# Designing a minibinder for the glycine–tRNA ligase beta subunit

Our target is the glycine–tRNA ligase beta subunit from Pseudomonadota, possibly a single domain of it.

Target sequence: MTRTGATHPLDFDRRLKAVARFRQMQTAASLAGANKRIRNILRRAEQDVPLQVDDALFEHQAEKDLAAALVRTSTAVWPLVERSDYTRALKQLAQLSEPVDRFFEDVLVMAEDQDQRSNRLALLNQLANLFLAIADISHLKPRRLTHES

Starting binder: NELDEIKKEFEELADIVENSKDVKEIVRALNRGIILYDILKQHEVLTKKERKKYRKIFAKRAKELAEEAAKKNPYFALDMEIMQDLWESDDEDD

Folding the sequences together gives this model.
Amino acid sequence: MTRTGATHPLDFDRRLKAVARFRQMQTAASLAGANKRIRNILRRAEQDVPLQVDDALFEHQAEKDLAAALVRTSTAVWPLVERSDYTRALKQLAQLSEPVDRFFEDVLVMAEDQDQRSNRLALLNQLANLFLAIADISHLKPRRLTHES
Amino acid sequence: NELDEIKKEFEELADIVENSKDVKEIVRALNRGIILYDILKQHEVLTKKERKKYRKIFAKRAKELAEEAAKKNPYFALDMEIMQDLWESDDEDD
């Protein structure tokens, strides 16, 4: 028999770890794509971007969800960065991937209405600043965070 | 496995982008496609030839939507131009 008791539990454990690692890679790819897209949007918009997001202007649940996730993630991430706990900081940042994906699927950033457009750009600008601060500090790629070469 | 499922979904998105006439459906596929493409590229699931093929499909459709909207909805057209730039900029794999 090619199956032993050790082989069985080891194979099951490897599958569980592979799924978890895959989810981590999927969120990292999503955030990297989002960051690139956000930078292009902000550059191409050629308008002043407000510093503050106005919750009263939200029209989509995806806007509300992203704004809430951004506040929660920023609150959790900055203390971790100050302690140089980049592994946990990146883990917290990864929680943004799903709200960001839904935002881009459901929301048109370049709305015709100027107040709506400016508010959506402000939200994206806050997200871009968070990505930039962490990426600059970390220098580490996801592969280096999960494996010693 | 999960990468095979992601590749299958991505191929379905590419078909929607190339063949659908429903603008909302196309835009959703363009957005979702960026995410899945980056995953497939990072895990080296797509060959260099496949990456070039799909970038061309997605960029072409974003360009078409931008051109169709240019006078009627210039902000949507700008959003689609940004989408086109995203798909074309991945031509720089170096």

Every structure and outcome you will meet here is computed, with no binding measurement behind it.

## Binder helix 1 and the contacts around target Arg44

Round 1 makes the swap p.Leu3Val in the binder's first helix, where leucine has no consistent contact with the target. My guess, from the prediction, is that this leaves binding about unchanged. Valine rests against target Phe22, while binder Leu78 loses touch with target Arg44. Perhaps the two offset each other. The starting design remains the parent, the best design so far and the one we build on.

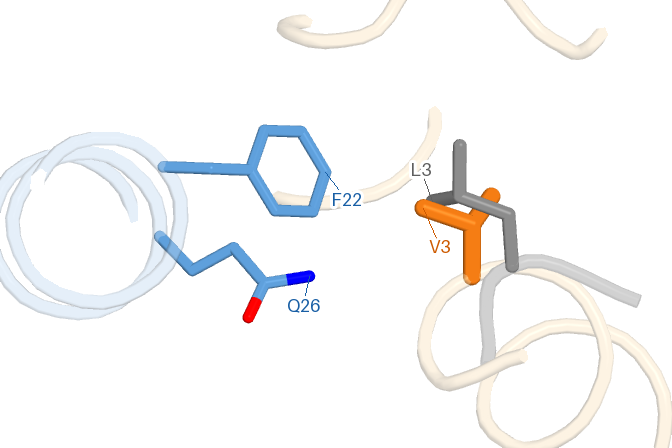
Here is p.Leu3Val near target Phe22 and Gln26, with the old side chain gray, the new one orange and target residues blue. Only one of the repeated predictions is pictured each time, with dashes for its possible hydrogen bonds; a bond that most other predictions lack is treated as absent in the text.

Round 2 combines p.Gln42Tyr in helix 2 with p.Leu78Val and p.Leu86His in helix 4. Gln42 grazes target Met25 and Ala29, while the leucines lie against target Arg44 and Arg37, respectively. If these swaps are engineered in, the target is predicted to find much the same partner. Tyr42 only brushes Met25, Val78 meets target Met110, and His86 meets target Lys36. Contacts seem to be traded without net benefit, and we keep the parent.

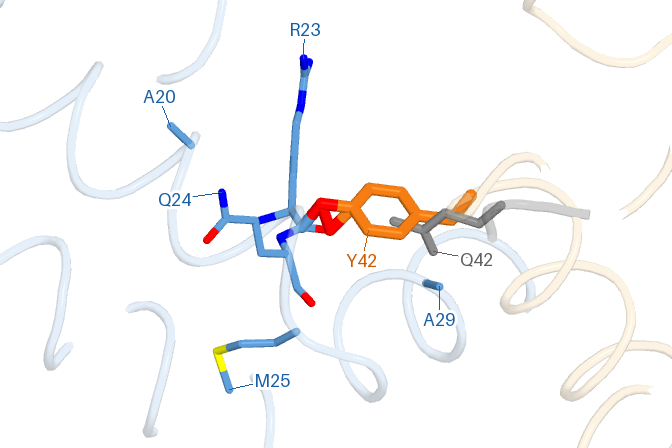
We see p.Gln42Tyr with target residues including Met25 and Ala29.

Round 3 brings p.Arg32Leu in helix 2, with p.Leu78Val and p.Asp85Ser in helix 4. Arg32 skims target Glu105, Leu78 leans on target Arg44, and Asp85 forms a salt bridge with that same arginine. For this variant, predicted affinity declines sharply. No reliable bound arrangement emerges, so we have no new contacts to inspect. Since Val78 was tolerated in the previous combination, I suspect the lost charges, but we cannot single out either swap.

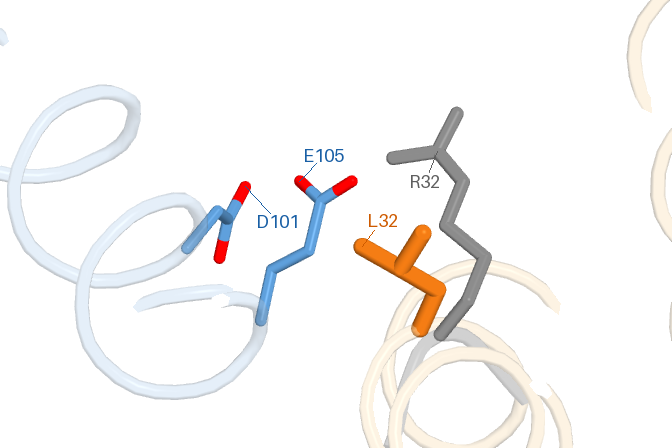
This is p.Arg32Leu beside target Asp101 and Glu105.

Round 4 tries p.Ile6Val in helix 1, where isoleucine has no lasting target contact. With the parent as baseline, modelled affinity stays about level. Valine makes no steady contact either, as you might expect from shortening a side chain that already falls short. Elsewhere, binder His43 picks up target Phe22 and binder Leu78 lets go of target Arg44. The swap is not kept.

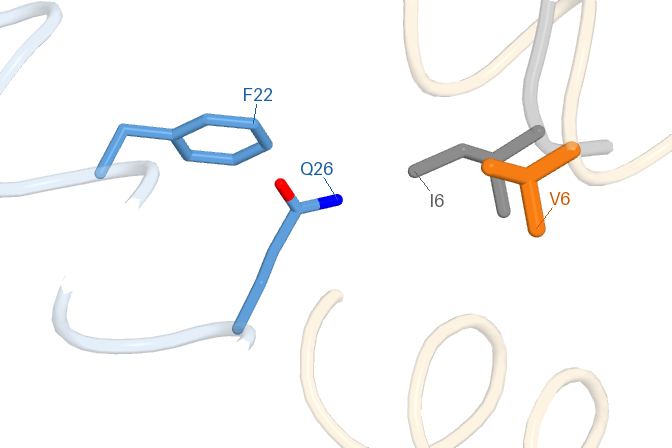
The swap p.Ile6Val appears with target Phe22 and Gln26.

## The target's Met110 loop and Glu105

Round 5 is p.Tyr75Val in helix 4. This tyrosine lies against target Met110 and Arg117, and hydrogen-bonds to the arginine. My prediction is that the swap greatly weakens binding. The binder can no longer be placed with confidence. Valine has neither the broad ring nor the hydroxyl, so it probably cannot replace what looks like an anchor.

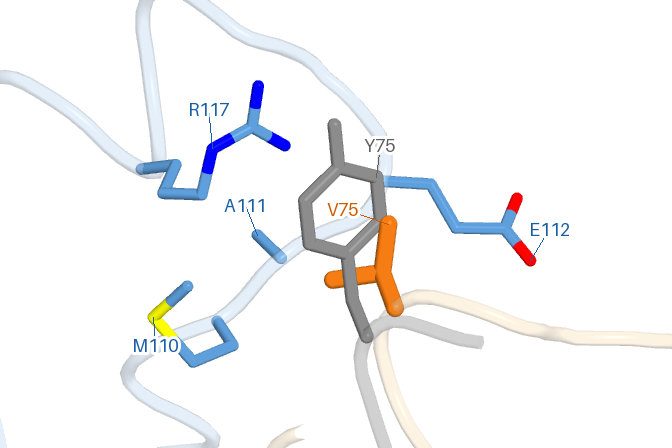
Here p.Tyr75Val sits by target Met110, Ala111, Glu112 and Arg117.

Round 6 moves one helical turn along to p.Asp79Trp, where aspartate nestles against target Leu108 and Met110. If we build this in, the target is expected to find a far looser partner. There is no convincing complex to examine. Tryptophan's rigid double ring may simply be too large for the space beside this loop.

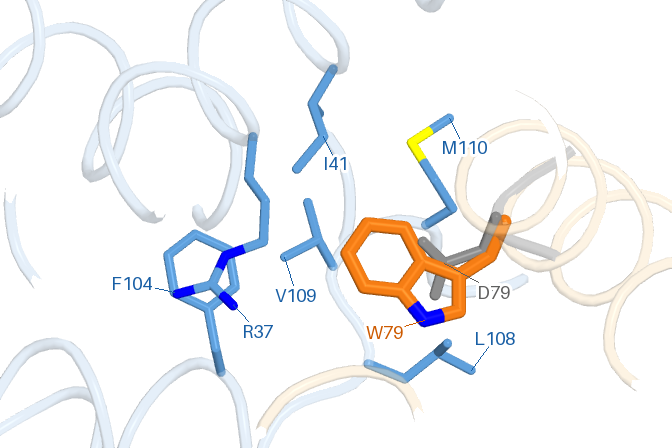
This view shows p.Asp79Trp among target Arg37, Ile41, Phe104, Leu108 and Met110.

Round 7 makes p.Arg32Lys, at the arginine that lightly touches target Glu105. For this variant, computed affinity holds roughly steady. Lysine does form a salt bridge with Glu105, but surface charge pairs compete with water, which may explain why it buys so little. The parent stays.

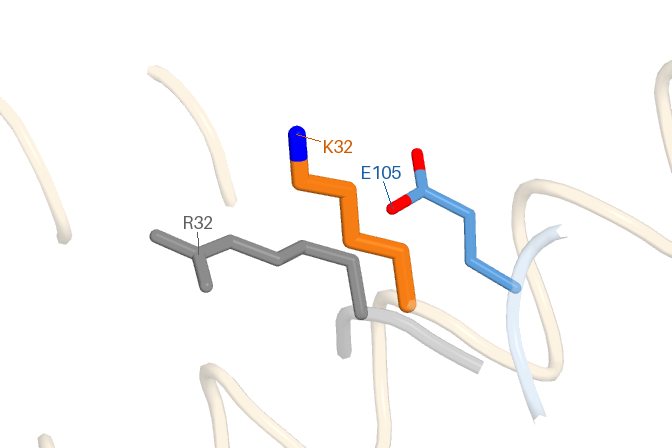
We see p.Arg32Lys opposite target Glu105.

Round 8 joins p.Arg32Lys to p.Tyr75Asp and p.Glu81Thr. In the parent, Arg32 skims target Glu105, Tyr75 holds target Met110 and Arg117, and Glu81 in helix 4 pairs with the charge of target Arg44. Against that baseline, the swaps lower predicted affinity drastically. No dependable binding geometry appears. Lys32 was harmless alone, and losing the tyrosine ring would fit round 5, but removing the Glu81 salt bridge could also contribute.

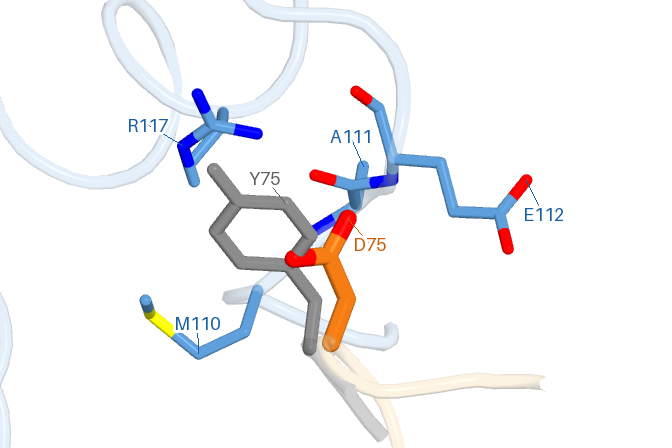
Laid onto the parent's pose, p.Tyr75Asp is shown with target Met110, Ala111, Glu112 and Arg117.

## Around target Gln26, Leu108 and Ala29

Round 9 returns to helix 1 with p.Ile6Lys, replacing the isoleucine that lacks a steady partner. My guess, following the computation, is that this strengthens binding. Lys6 lies against target Gln26, and binder Gln42 gains a hydrogen bond to the backbone of target Ala29. A long, flexible side chain with a polar tip plausibly reaches a surface that isoleucine and valine cannot. This becomes the parent.

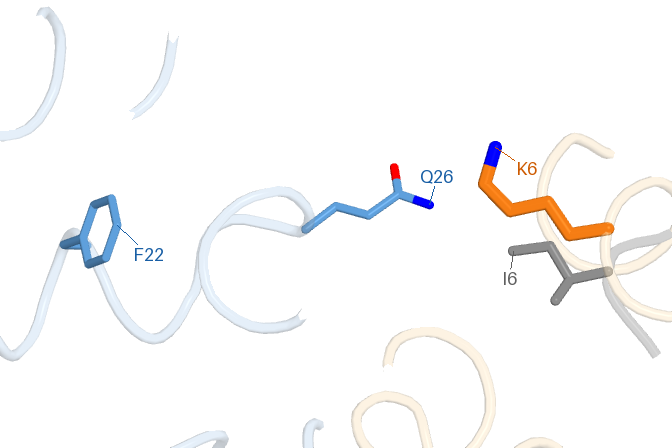
Here is p.Ile6Lys with target Phe22 and Gln26.

Round 10 combines p.Leu3Phe, p.Lys6Thr and, in helix 2, p.His43Phe. All three old residues meet target Gln26, Leu3 only faintly. If these go into the binder, the target is predicted to find an essentially unchanged partner. Phe3 and binder Glu2 contact target Phe22, and Phe43 covers target Met25 and Gln26. However, Thr6 has no regular contact, and binder Gln42 loses hydrogen bonds to the target backbone at Arg23 and Ala29. Gains and losses may cancel, and we carry none of the swaps forward.

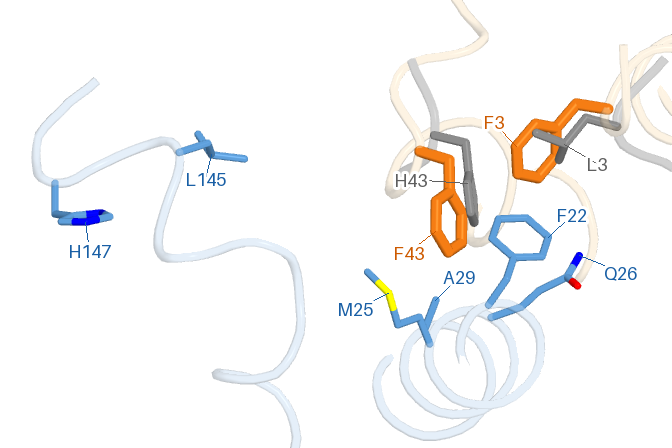
The swaps p.His43Phe and p.Leu3Phe appear with target residues including Phe22, Met25 and Gln26.

Round 11 tests p.Asp79Tyr, at the aspartate beside target Leu108 and Met110. For this variant, modelled affinity declines. Tyrosine keeps both neighbours and adds target Ile41, while binder Arg32 loses its packing against target Glu105. The contacts don't clearly explain the drop, but they remind us that touching more residues need not help.

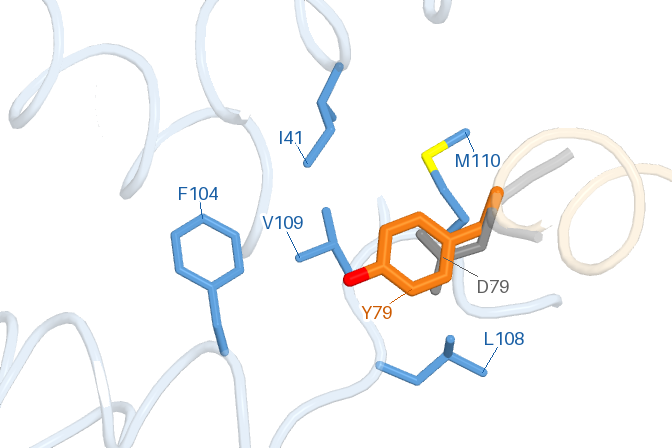
This is p.Asp79Tyr among target Ile41, Phe104, Leu108 and Met110.

Round 12 takes p.His43Phe alone, replacing the histidine that rests on target Gln26. With the parent as baseline, it raises predicted affinity. Phenylalanine spreads across target Phe22, Met25 and Gln26, and binder Leu3 also reaches Phe22. A nonpolar ring seems to suit this greasy patch well enough to outweigh losing the Gln42 hydrogen bonds to the target backbone. In round 10, the accompanying swaps probably masked that benefit. Phe43 joins Lys6 in the parent.

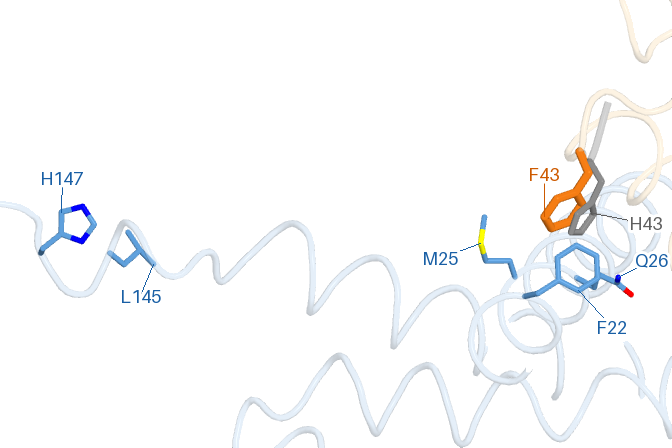
We see p.His43Phe with target Phe22, Met25, Gln26, Leu145 and His147.

Round 13 makes p.Ile34Leu, p.Asp38Asn and p.Gln42Glu along helix 2. Ile34 grazes target Arg37, Asp38 brushes target Ala29 and Gly33, and Gln42 sits against Ala29. My prediction is that together they strengthen binding. The new residues make the same contacts as the old, so contacts offer no explanation. The set does move a negative charge one turn along the helix, but no swap can claim the credit. We keep all three.

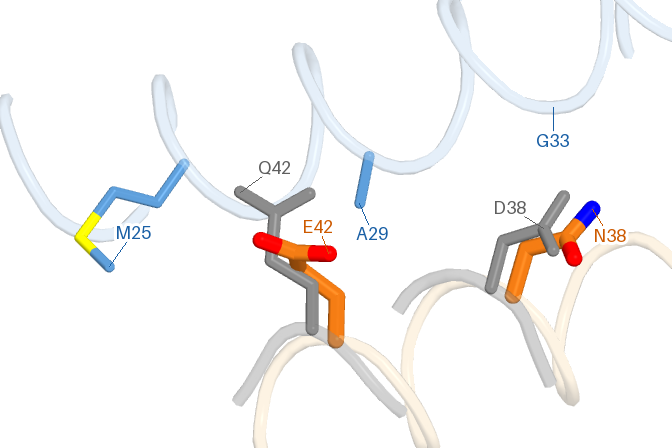
Here are p.Gln42Glu and p.Asp38Asn near target Met25, Ala29 and Gly33.

## From target Phe22 across to the Met110 loop

Round 14 spans the interface with p.Glu2Ile, p.Phe43Ile, p.Asn73Asp and p.Ile82Leu. Glu2 in helix 1 skims target Phe22 and Gln26, and Phe43 covers those two and Met25. Asn73, in a loop, touches and hydrogen-bonds to target Glu112, while Ile82 in helix 4 presses on target Ile41 and Arg44. If all four are engineered in, the target is expected to find a much looser partner.

Asp73 now puts a negative charge beside Glu112, and Ile43 no longer reaches Gln26. Ile2 meets target Val19, and Leu82 adds target Asn40. Nearby contacts shift too: binder Lys6 and Ile39 gain target Phe22, while binder Glu42 leaves target Ala29. Charge repulsion and the missing ring are reasonable suspects, though neither is isolated here.

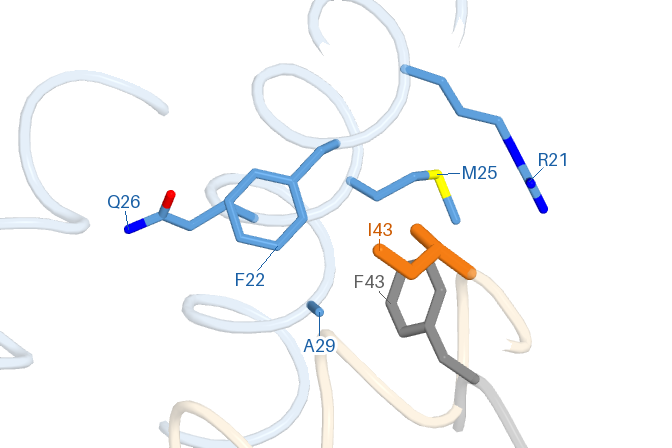
This view shows p.Phe43Ile with target Arg21, Phe22, Met25, Gln26 and Ala29.

Round 15 is p.Asp79Leu, again replacing the aspartate against target Leu108 and Met110. For this variant, computed affinity falls steeply. Leucine touches the same pair, and binder Arg28 even gains a salt bridge with target Glu105, so the contacts leave the loss unexplained. Matching hydrophobic neighbours with a hydrophobic side chain is apparently not enough here.

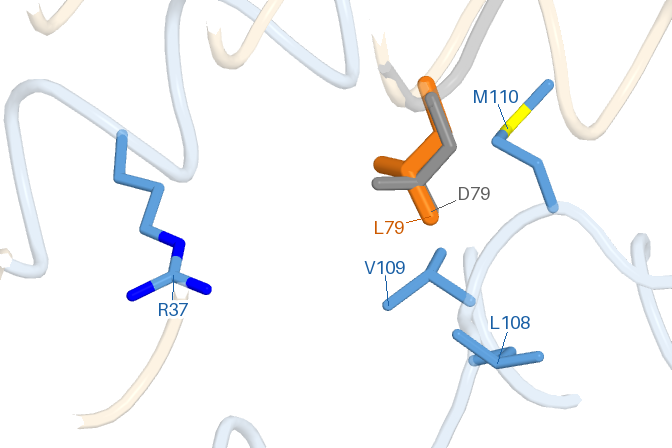
The swap p.Asp79Leu appears with target Arg37, Leu108, Val109 and Met110.

Round 16 combines p.Ile35Asn in helix 2 with p.Pro74Lys, p.Asp79Tyr and p.Trp87Phe in helix 4. Ile35 lies against target Asp101 and Glu105, and Asp79 against target Leu108 and Met110. Pro74 and Trp87 have no persistent target contact. Relative to the parent, this set raises predicted affinity, and we keep it.

Asn35 hydrogen-bonds to target Ser30 and Asp101, polar partners that plausibly suit an amide better than a hydrocarbon. Binder Arg32 switches its salt bridge from target Glu105 to Asp101, and the backbone of binder Asn31 gains a hydrogen bond to target Arg37. Tyr79 packs as in round 11, but now also hydrogen-bonds to Arg37. Since tyrosine alone fared worse in an earlier parent, its value may depend on surroundings that give its hydroxyl a partner. We cannot divide the credit among these four swaps.

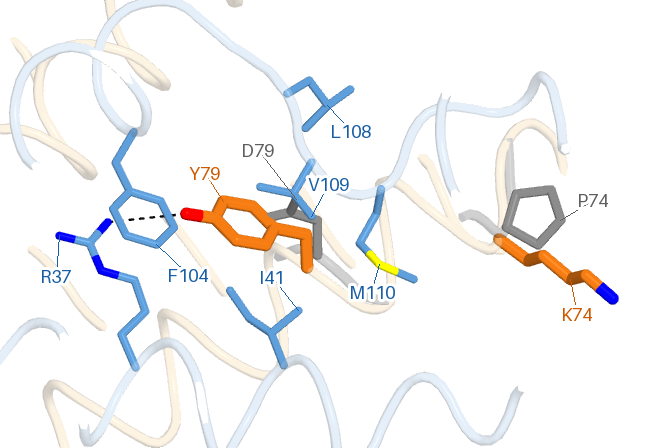
Here are p.Asp79Tyr and p.Pro74Lys with target residues including Arg37, Ile41, Leu108 and Met110.

## The whole interface

The best design overall comes from round 16, and carries forward the swaps of rounds 9, 12 and 13. It is predicted to bind far better than the start, with a confidently modelled interface.

Final binder: NELDEKKKEFEELADIVENSKDVKEIVRALNRGLNLYNILKEFEVLTKKERKKYRKIFAKRAKELAEEAAKKNKYFALYMEIMQDLFESDDEDD

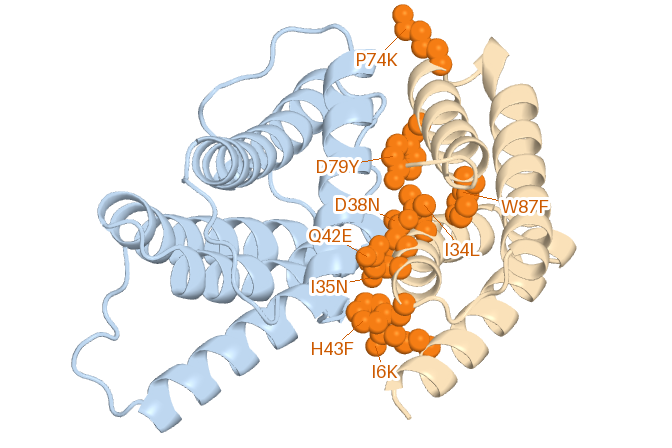
The whole final complex shows the target in pale blue and the binder in pale orange, with side chains that differ from the start as orange spheres.

So what does this target want? Around target Met25 and Gln26, the predictions favor a nonpolar aromatic ring at binder position 43 and a long, polar-tipped lysine at 6, each supported by a single swap. At target Met110 and Arg117, they strongly favor keeping binder Tyr75, with its ring and hydroxyl.

Between those sites, the evidence comes mostly from contacts and combined swaps. The favored binder offers hydrogen-bonding amides at 31 and 35, and positive charges at 28 and 32 for target Asp101, Glu105 and Asp106. It meets target Arg44 with acids at 81 and 85, and supplies nonpolar packing from 76, 78, 82 and 86.

The predictions argue against shrinking Tyr75 or putting tryptophan or leucine at binder position 79, where they favor tyrosine only in company with other changes. More tentatively, they favor preserving the acids that face target Arg44 and keeping negative charge away from target Glu112.